How does a small protein hold on to a surface made largely of helices, where leucines and aromatic rings lie among charged and polar side chains? It has to cover the greasy parts while leaving the polar groups either a partner or access to water. Our target is a RING-type E3 ubiquitin transferase from Pentapetalae, possibly just one domain of it, and our binder is a nanobody.

Target sequence: MSPIVGSKQAEQLKQDGNSYFQKNRFGAAIDAYTEAITLCPNVPIYWTNRALCHRKRNDWQRVEEDCRKAIQLDHNSVKAHYYLGLALLQKEQYAEGVRELEKVSHCLLHMFKYLSGKWQLSIHQIGT

Starting nanobody: EVQLVESGGGLVQAGGSLRLSCVASGIGAHLNFMAWYRQPPGNERDWVATIALSRTVYADSVKGRFTVSRDNAKNTLYLQMNSLEPEDTATYYCWDILDNIWGQGTLVTVSS

Backbone model:
């Protein structure tokens, strides 16, 4: 399968996952995002989308795992740091959790300062 | 599901003060990453202020006059508005930035 055909299939699977997510079918959404990851493992948003599904199911261990992978791929992912921070707090790893949330705070305040509220956060791409 | 409800709006004379409240409710509600926006009549929503953990930033038009604070025990975000001007007339909204949840708004009218 060519990289262009595989990438197009992975994006369709992400869109399928988004549709399942909107219908609160988080298991089906996870399966769709997992297939997208299998085809294109280096796309950070596939991992953060799956992490959000795990968050909806209170599976904090899986949230942590997917967020850490997303951060490896994109260290500036606001959503990945946010979900990781929340997961770490739920796992009672408070110091690291707070540190992750401080990264989110710094990023958001910088965006609002320079964009004067015309800010658009890519974190809302999944439709939450 | 988290819900946000604003209150405290009303009619006030120029130079006056008003405190708005935004109560967050529901499982998992927190006020760590919140913003205030306002929509003047017939205009787009404009950013007013953001609080992120312990830090705040304000739009230039409200600096020195408006203050954001929160009471985590009550899950309530506040906007203290002092030295109000007619240009502050708007519907004021609170926004949970990262979970993308908006309140329904509270109207503030500042008369001359």
């Amino acid at each position: 399968m060519s990289p262009i055909v595989g990438s197009k299939q992975a994006e369709q699977l992400k869109q399928d996952g988004n549709s399942y997510f909107q219908k609160n079918r988080f298991g089906a959404a996870i399966d769709a995002y997992t297939e997208a990851i299998t085809l294109c493992p280096n796309v950070p948003i596939y991992w953060t989308n799956r992490a959000l599904c795990h968050r909806k199911r209170n599976d904090w261990q899986r949230v942590e795992e997917d967020c850490r992978k997303a951060i490896q791929l994109d260290h500036n992912s606001v959503k990945a740091h946010y979900y990781l921070g929340l997961a770490l707090l739920q796992k009672e790893q408070y110091a690291e959790g707070v540190r992750e949330l401080e990264k989110v705070s710094h990023c958001l305040l910088h965006m609002f300062k320079y964009l004067s509220g015309k800010w658009q956060l890519s974190i809302h791409q999944i439709g939450t | 599901e988290v819900q946000l409800v604003e209150s405290g709006g009303g009619l006030v004379q120029a130079g006056g003060s008003l405190r708005l409240s935004c109560v967050a409710s529901g499982i998992g509600a927190h006020l760590n990453f919140m913003a205030w926006y306002r929509q003047p009549p017939g205009n787009e929503r404009d950013w007013v202020a953001t609080i992120a953990l312990s830090r705040t930033v304000y739009a230039d038009s409200v600096k020195g006059r408006f203050t954001v604070s929160r009471d985590n025990a009550k899950n309530t975000l506040y906007l203290q508005m002092n030295s109000l001007e007619p240009e502050d007339t708007a519907t004021y909204y609170c926004w949970d930035i990262l979970d993308n949840i908006w309140g329904q708004g509270t109207l503030v009218t500042v008369s001359s």

Every structure and effect discussed here is a model's prediction, plausible but untested by experiment. Residues are numbered sequentially along each chain, without an antibody numbering scheme. Each step mutates the reference, meaning the best design so far, and is compared with it.

Q: What happens with I to W at position 97 and D to N at position 99, both in CDR3?

A: Computed binding goes down sharply, and the model cannot place the binder reliably. In the reference, I97 lies against the target's L108 and F112, while D99 forms a salt bridge with the target's R55. Tryptophan may be too bulky, and asparagine gives up the charge, but we cannot separate the two effects.

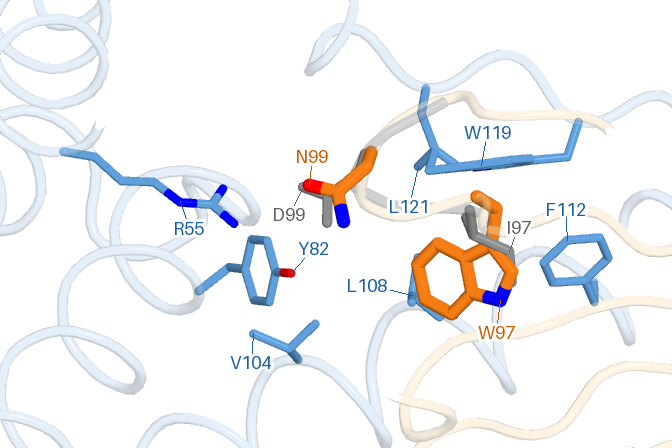
I to W at position 97 and D to N at position 99, overlaid on the reference pose near target R55, L108 and F112, with old side chains gray, new ones orange and target residues blue. Throughout, dashed lines are the polar contacts of just the one model drawn; a bond that most other predictions lack is treated as absent in the text.

Q: What about L to F at position 98 with D to E at position 99?

A: The pair comes out ahead in the prediction and becomes the reference. L98 touched the target's Y82 and L108; the larger F98 also reaches V78, V104 and I123. E99 keeps the salt bridge to the target's R55, though the hydrogen bond to Y82 is lost. Either mutation could supply the gain.

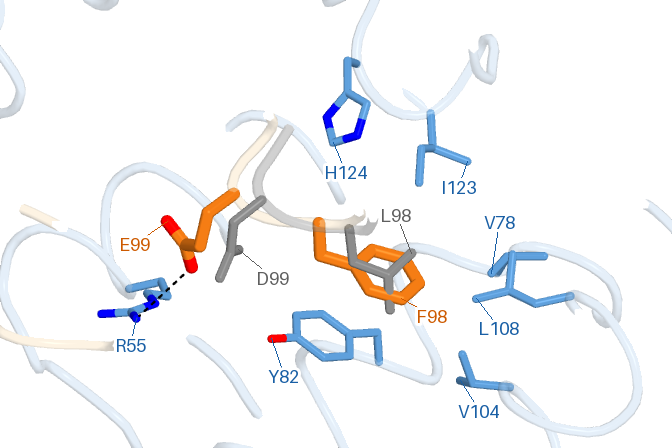
L to F at position 98 and D to E at position 99, with target R55, V78, Y82, V104, L108 and I123.

Q: Suppose we make F to I at position 33, in CDR1, and L to Q at position 53, in CDR2?

A: The variant ranks far lower, with no trustworthy pose. The binder's F33 spans target Y82, L101, V104, S105 and L108, and its L53 rests on L101, E102 and S105. Shrinking one and making the other polar plausibly strips cover from this largely hydrophobic patch.

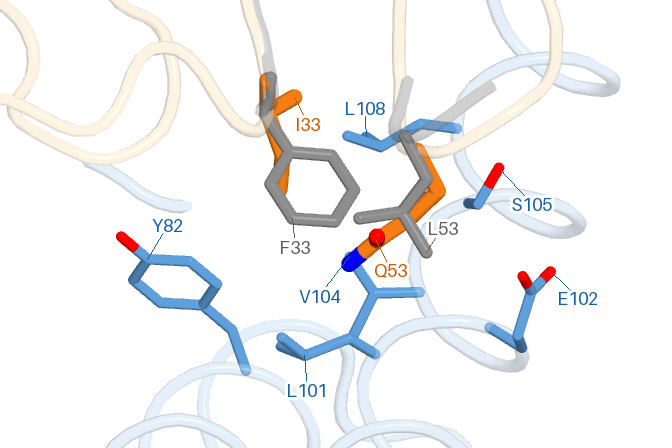
F to I at position 33 and L to Q at position 53, set on the reference pose beside target Y82, L101, E102 and L108.

Q: How does the design respond to S to R at position 54, in CDR2, with F to L at position 98?

A: Predicted binding is improved, and both mutations carry forward. Neither serine nor arginine at 54 makes a lasting contact, and L98 retreats to target Y82 and L108. The binder's E99 now lies against Y82 and hydrogen bonds to it, which may help, but the contacts do not fully explain the result. Phenylalanine's wider reach is evidently dispensable.

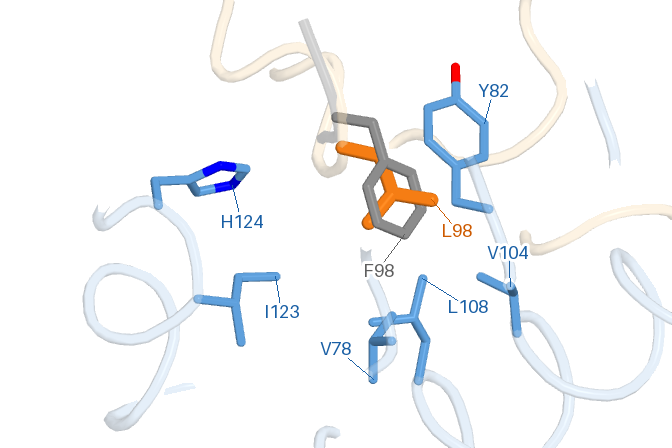
F to L at position 98, among target V78, Y82, V104, L108 and I123.

Q: What follows from R to W at position 55, in CDR2, and I to Q at position 97?

A: The design falls far behind in the prediction, and its placement is uncertain. The binder's R55, which began with a salt bridge to target E102, by now simply leans on L109. A rigid indole may fit poorly there, or glutamine may be too polar for the L108 and F112 surface that I97 covers.

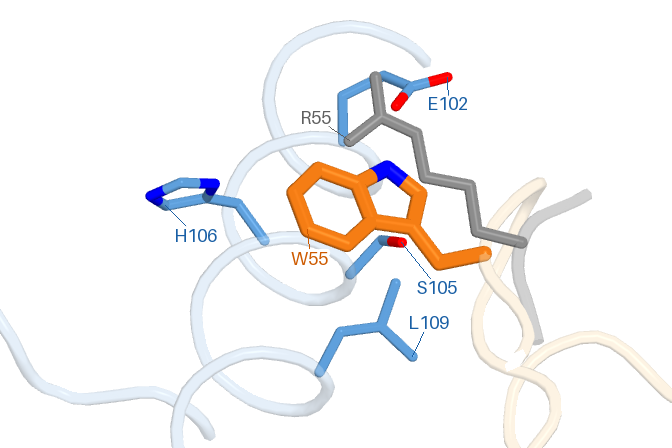
R to W at position 55, superimposed on the reference pose near target E102, S105, H106 and L109.

Q: And R to H at position 55 with L to I at position 98?

A: Predicted binding is greatly reduced, and no dependable pose emerges. Histidine lacks the long, flexible chain that the binder's R55 lays on target L109. Isoleucine is as greasy as leucine but branches nearer the backbone, which could spoil the fit against target Y82 and L108.

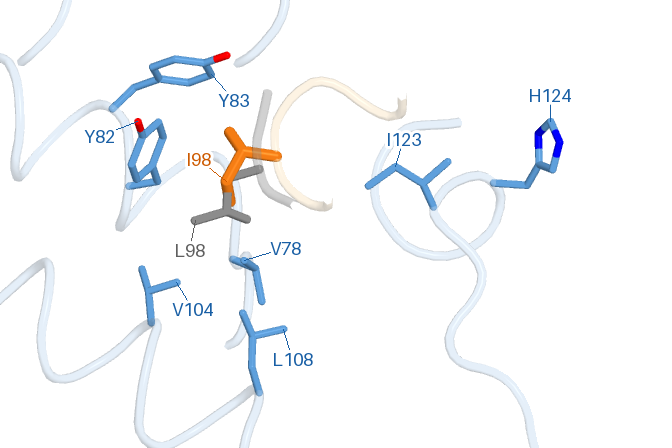
L to I at position 98, with target V78, Y82, V104 and L108.

Q: What do we get from V to Y at position 57, in CDR2, and E to D at position 99?

A: These mutations are expected to hurt badly, and the model settles on no convincing arrangement. The binder's V57 is a small contact on target L109, where tyrosine might be crowded. Aspartate already paired with the target's R55 in the starting design, so suspicion leans toward position 57.

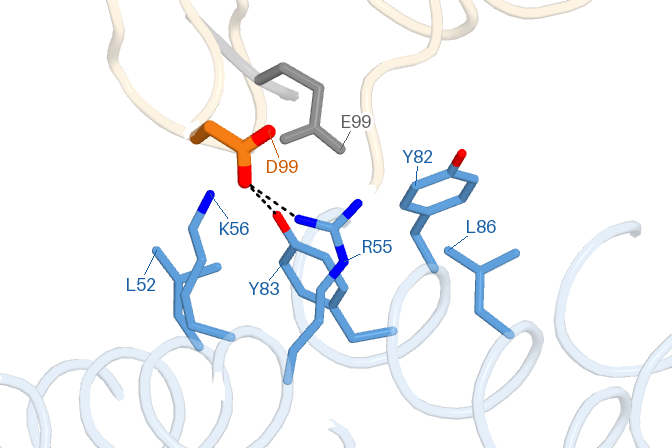
E to D at position 99, near target R55, Y82 and L86.

Q: What does N to Y at position 32, in CDR1, do by itself?

A: Computed binding goes up, giving us a new reference. Asparagine had no stable contact, whereas tyrosine settles against target L86, L89 and L101. The binder's framework Y37 also gains a hydrogen bond to target Q120. This gain belongs to one mutation, probably because the ring covers leucines that a short amide left exposed.

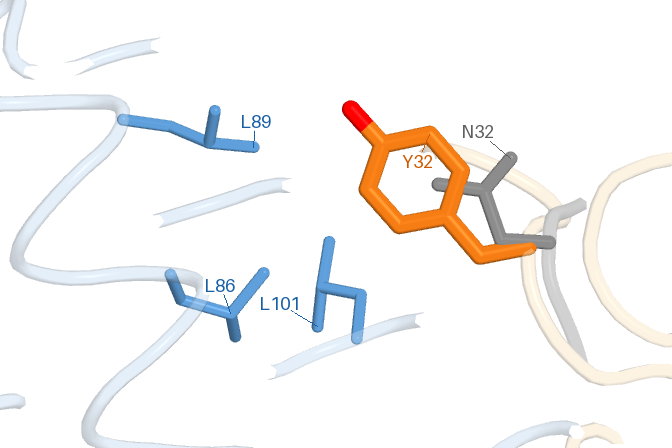
N to Y at position 32, with target L86, L89 and L101.

Q: How do T to V at position 50, in CDR2, and L to A at position 98 fare?

A: They rank much lower. V50 touches target F112 just as threonine did. A98 contacts Y82 and I123 but loses L108, while the binder's H30 lets go of target Y82 and its W95 of H124. Alanine may be too small to support the surrounding interface, although valine could contribute to the loss.

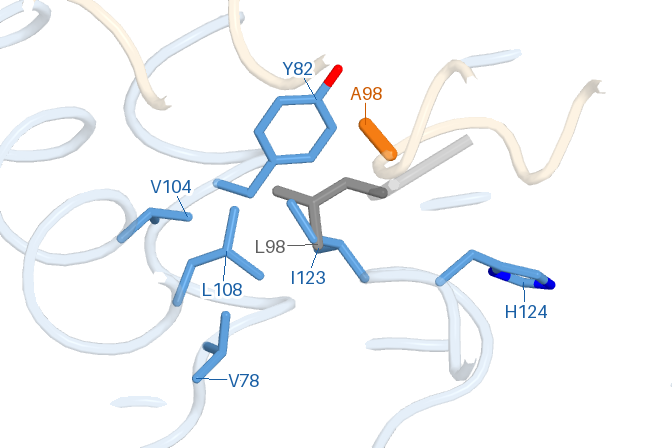
L to A at position 98, surrounded by target Y82, L108, I123 and H124.

Q: What if we combine Y to L at position 32 with E to D at position 99?

A: Predicted binding is essentially unchanged, and the reference stays. L32 only grazes target L86 and L101, while D99 preserves glutamate's interactions with target R55 and Y82. Either acid seems workable. The thinner contact at 32 shows no net cost, so leucine coverage may not be the whole story of tyrosine's advantage over asparagine.

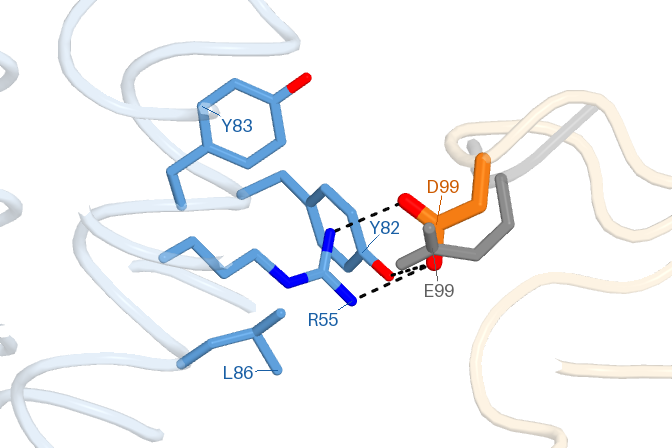
E to D at position 99, beside target R55, Y82, Y83 and L86.

Q: Where do R to Y at position 55 and N to Q at position 100, in CDR3, leave us?

A: They come out behind in the prediction. Y55 keeps target L109, adds S105 and hydrogen bonds to E102. But Q100 gives up asparagine's contact with target H124 and merely brushes L121, I123 and Q125. Backbone hydrogen bonds also disappear, from binder A52 to target S105 and from binder I97 to target H124. Those losses may outweigh the new contacts.

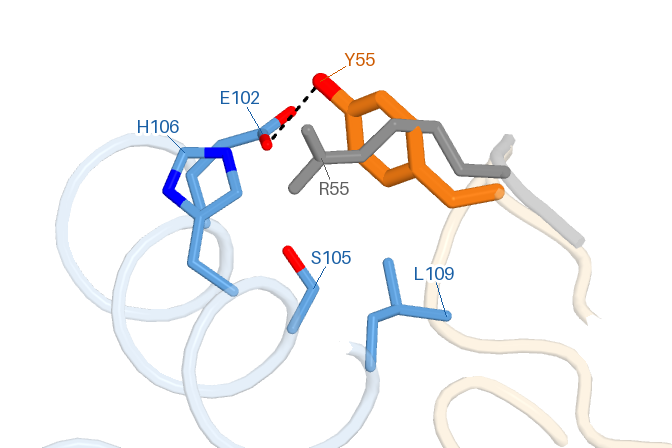
R to Y at position 55, with target E102, S105, H106 and L109.

Q: What is the effect of L to E at position 53 with L to I at position 98?

A: Computed binding drops steeply, leaving no reliable pose. The binder's L53 sits against target L101 and E102, so glutamate would bring a negative charge up to a leucine and another acid. Isoleucine at 98 again appears in a poor pair, but has not been tested alone.

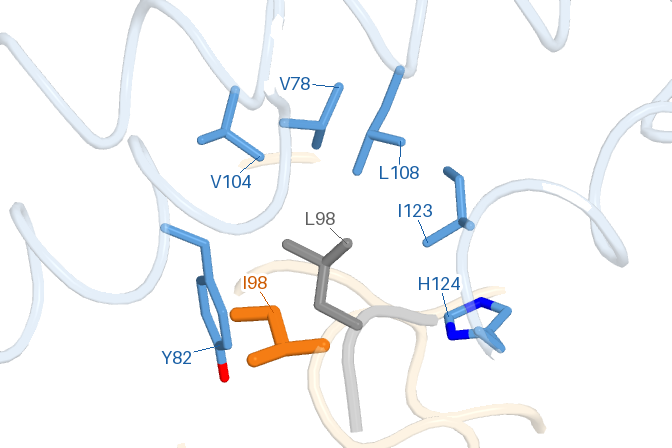
L to I at position 98, placed on the reference pose near target Y82, V104 and L108.

Q: Now take V to W at position 57 and L to N at position 98. What changes?

A: The variant ranks far below the reference and cannot be positioned with confidence. Tryptophan puts a large ring where valine met target L109, and asparagine puts an amide where leucine met Y82 and L108. Crowding and lost hydrophobic contact are both reasonable readings.

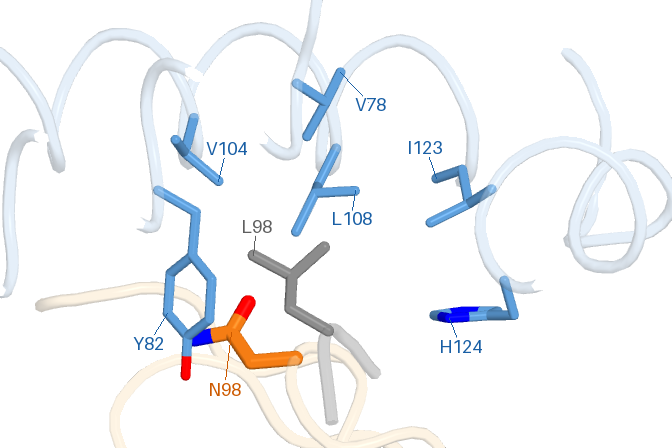
L to N at position 98, overlaid on the reference pose with target V78, Y82, L108 and I123.

Q: What comes of T to V at position 50 with I to T at position 97?

A: Predicted binding is reduced. V50 keeps target F112 and adds L109. T97 retains the backbone hydrogen bond to target H124 but no longer covers L108 or F112, and binder Y37 loses its bond to Q120. The lost packing at 97 is a likely cause, though valine at 50 has now featured in both this decline and an earlier one.

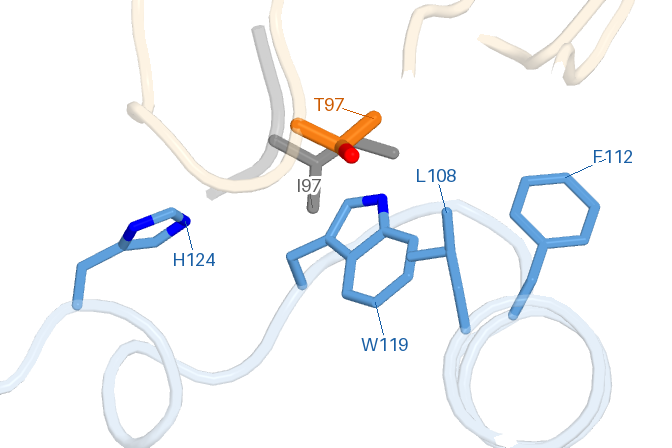
I to T at position 97, near target L108, F112, W119 and H124.

Q: How about F to I at position 33 with L to D at position 98?

A: This pair is expected to hurt severely, and the binder shifts on the target. I33 retains only Y82 and L101 of the ring's partners. D98 leaves Y82 and L108, instead touching L86 and making a backbone hydrogen bond with the target's R55. Binder H30 also loses Y82. Together, the mutations appear to dismantle the hydrophobic center of the interface.

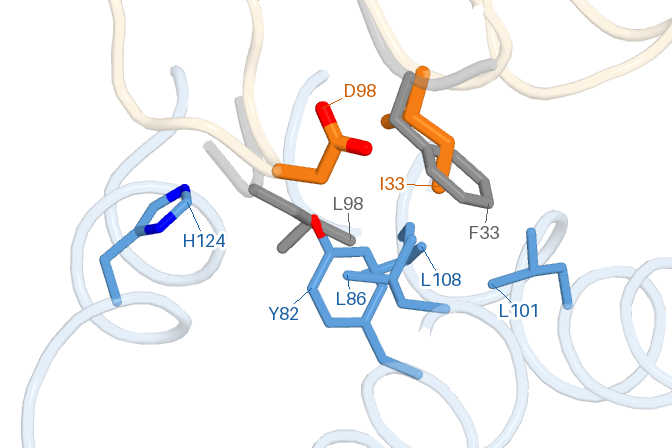
L to D at position 98 and F to I at position 33, with the old binder laid onto the new pose near target Y82, L86, L101 and L108.

Q: What does I to V at position 97 do alone?

A: It ranks about level, so the reference is retained. V97 still covers target L108 and F112 and keeps the backbone hydrogen bond to H124. Valine has nearly threonine's shape, which suggests that nonpolar character matters more here than isoleucine's extra carbon.

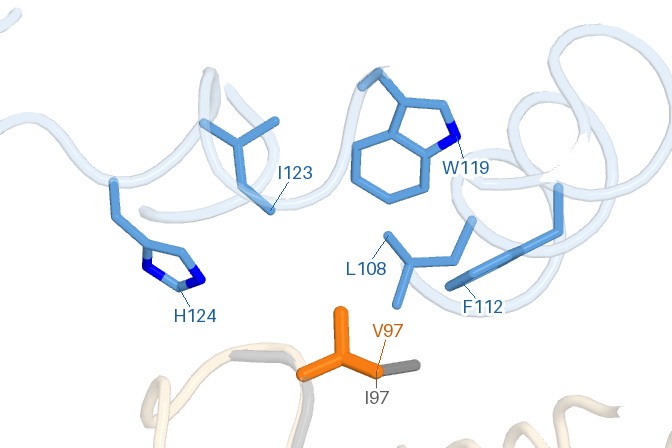
I to V at position 97, with target L108, F112, W119 and H124.

The best design overall carries N to Y at position 32, S to R at position 54 and D to E at position 99. It ranks far higher than the start, and its interface is predicted with confidence.

Final nanobody: EVQLVESGGGLVQAGGSLRLSCVASGIGAHLYFMAWYRQPPGNERDWVATIALRRTVYADSVKGRFTVSRDNAKNTLYLQMNSLEPEDTATYYCWDILENIWGQGTLVTVSS

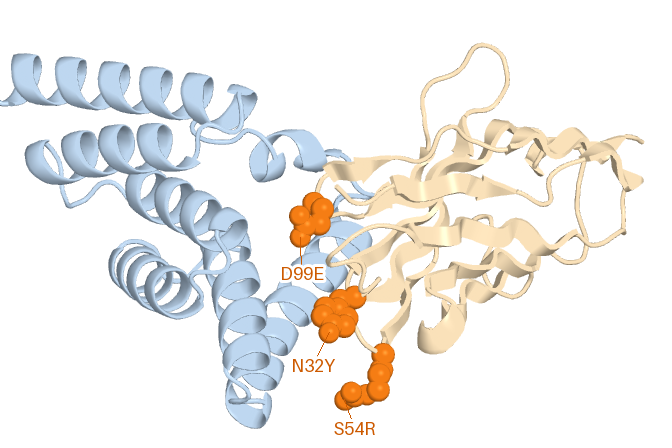
The final complex, with the target pale blue, the binder pale orange and the side chains that differ from the start as orange spheres.

So what does this target want? The predictions favor a hydrophobic center over its Y82, L101, V104, L108 and F112, supplied by the binder's F33, leucine or phenylalanine at 98, and isoleucine or valine at 97. Binder L53 and V57 extend that cover to target L101 and L109, while framework Y37 and W47, with T50, gather on F112. At 32, tyrosine is favored over asparagine, and leucine appears tolerable.

At the polar edges, the predictions favor an acid at 99 facing the target's R55, a hydrogen bond from binder H30 to target Y82, and intact backbone hydrogen bonds to target S105 and H124. The binder's R55 and N100 are worth keeping, while R54 comes along without a clear structural role.

The predictions discourage polar side chains at 53, 97 and 98, alanine or isoleucine at 98, a smaller residue at 33, valine at 50, and rings at 55, 57 or 97. These warnings all come from paired mutations, so each is provisional.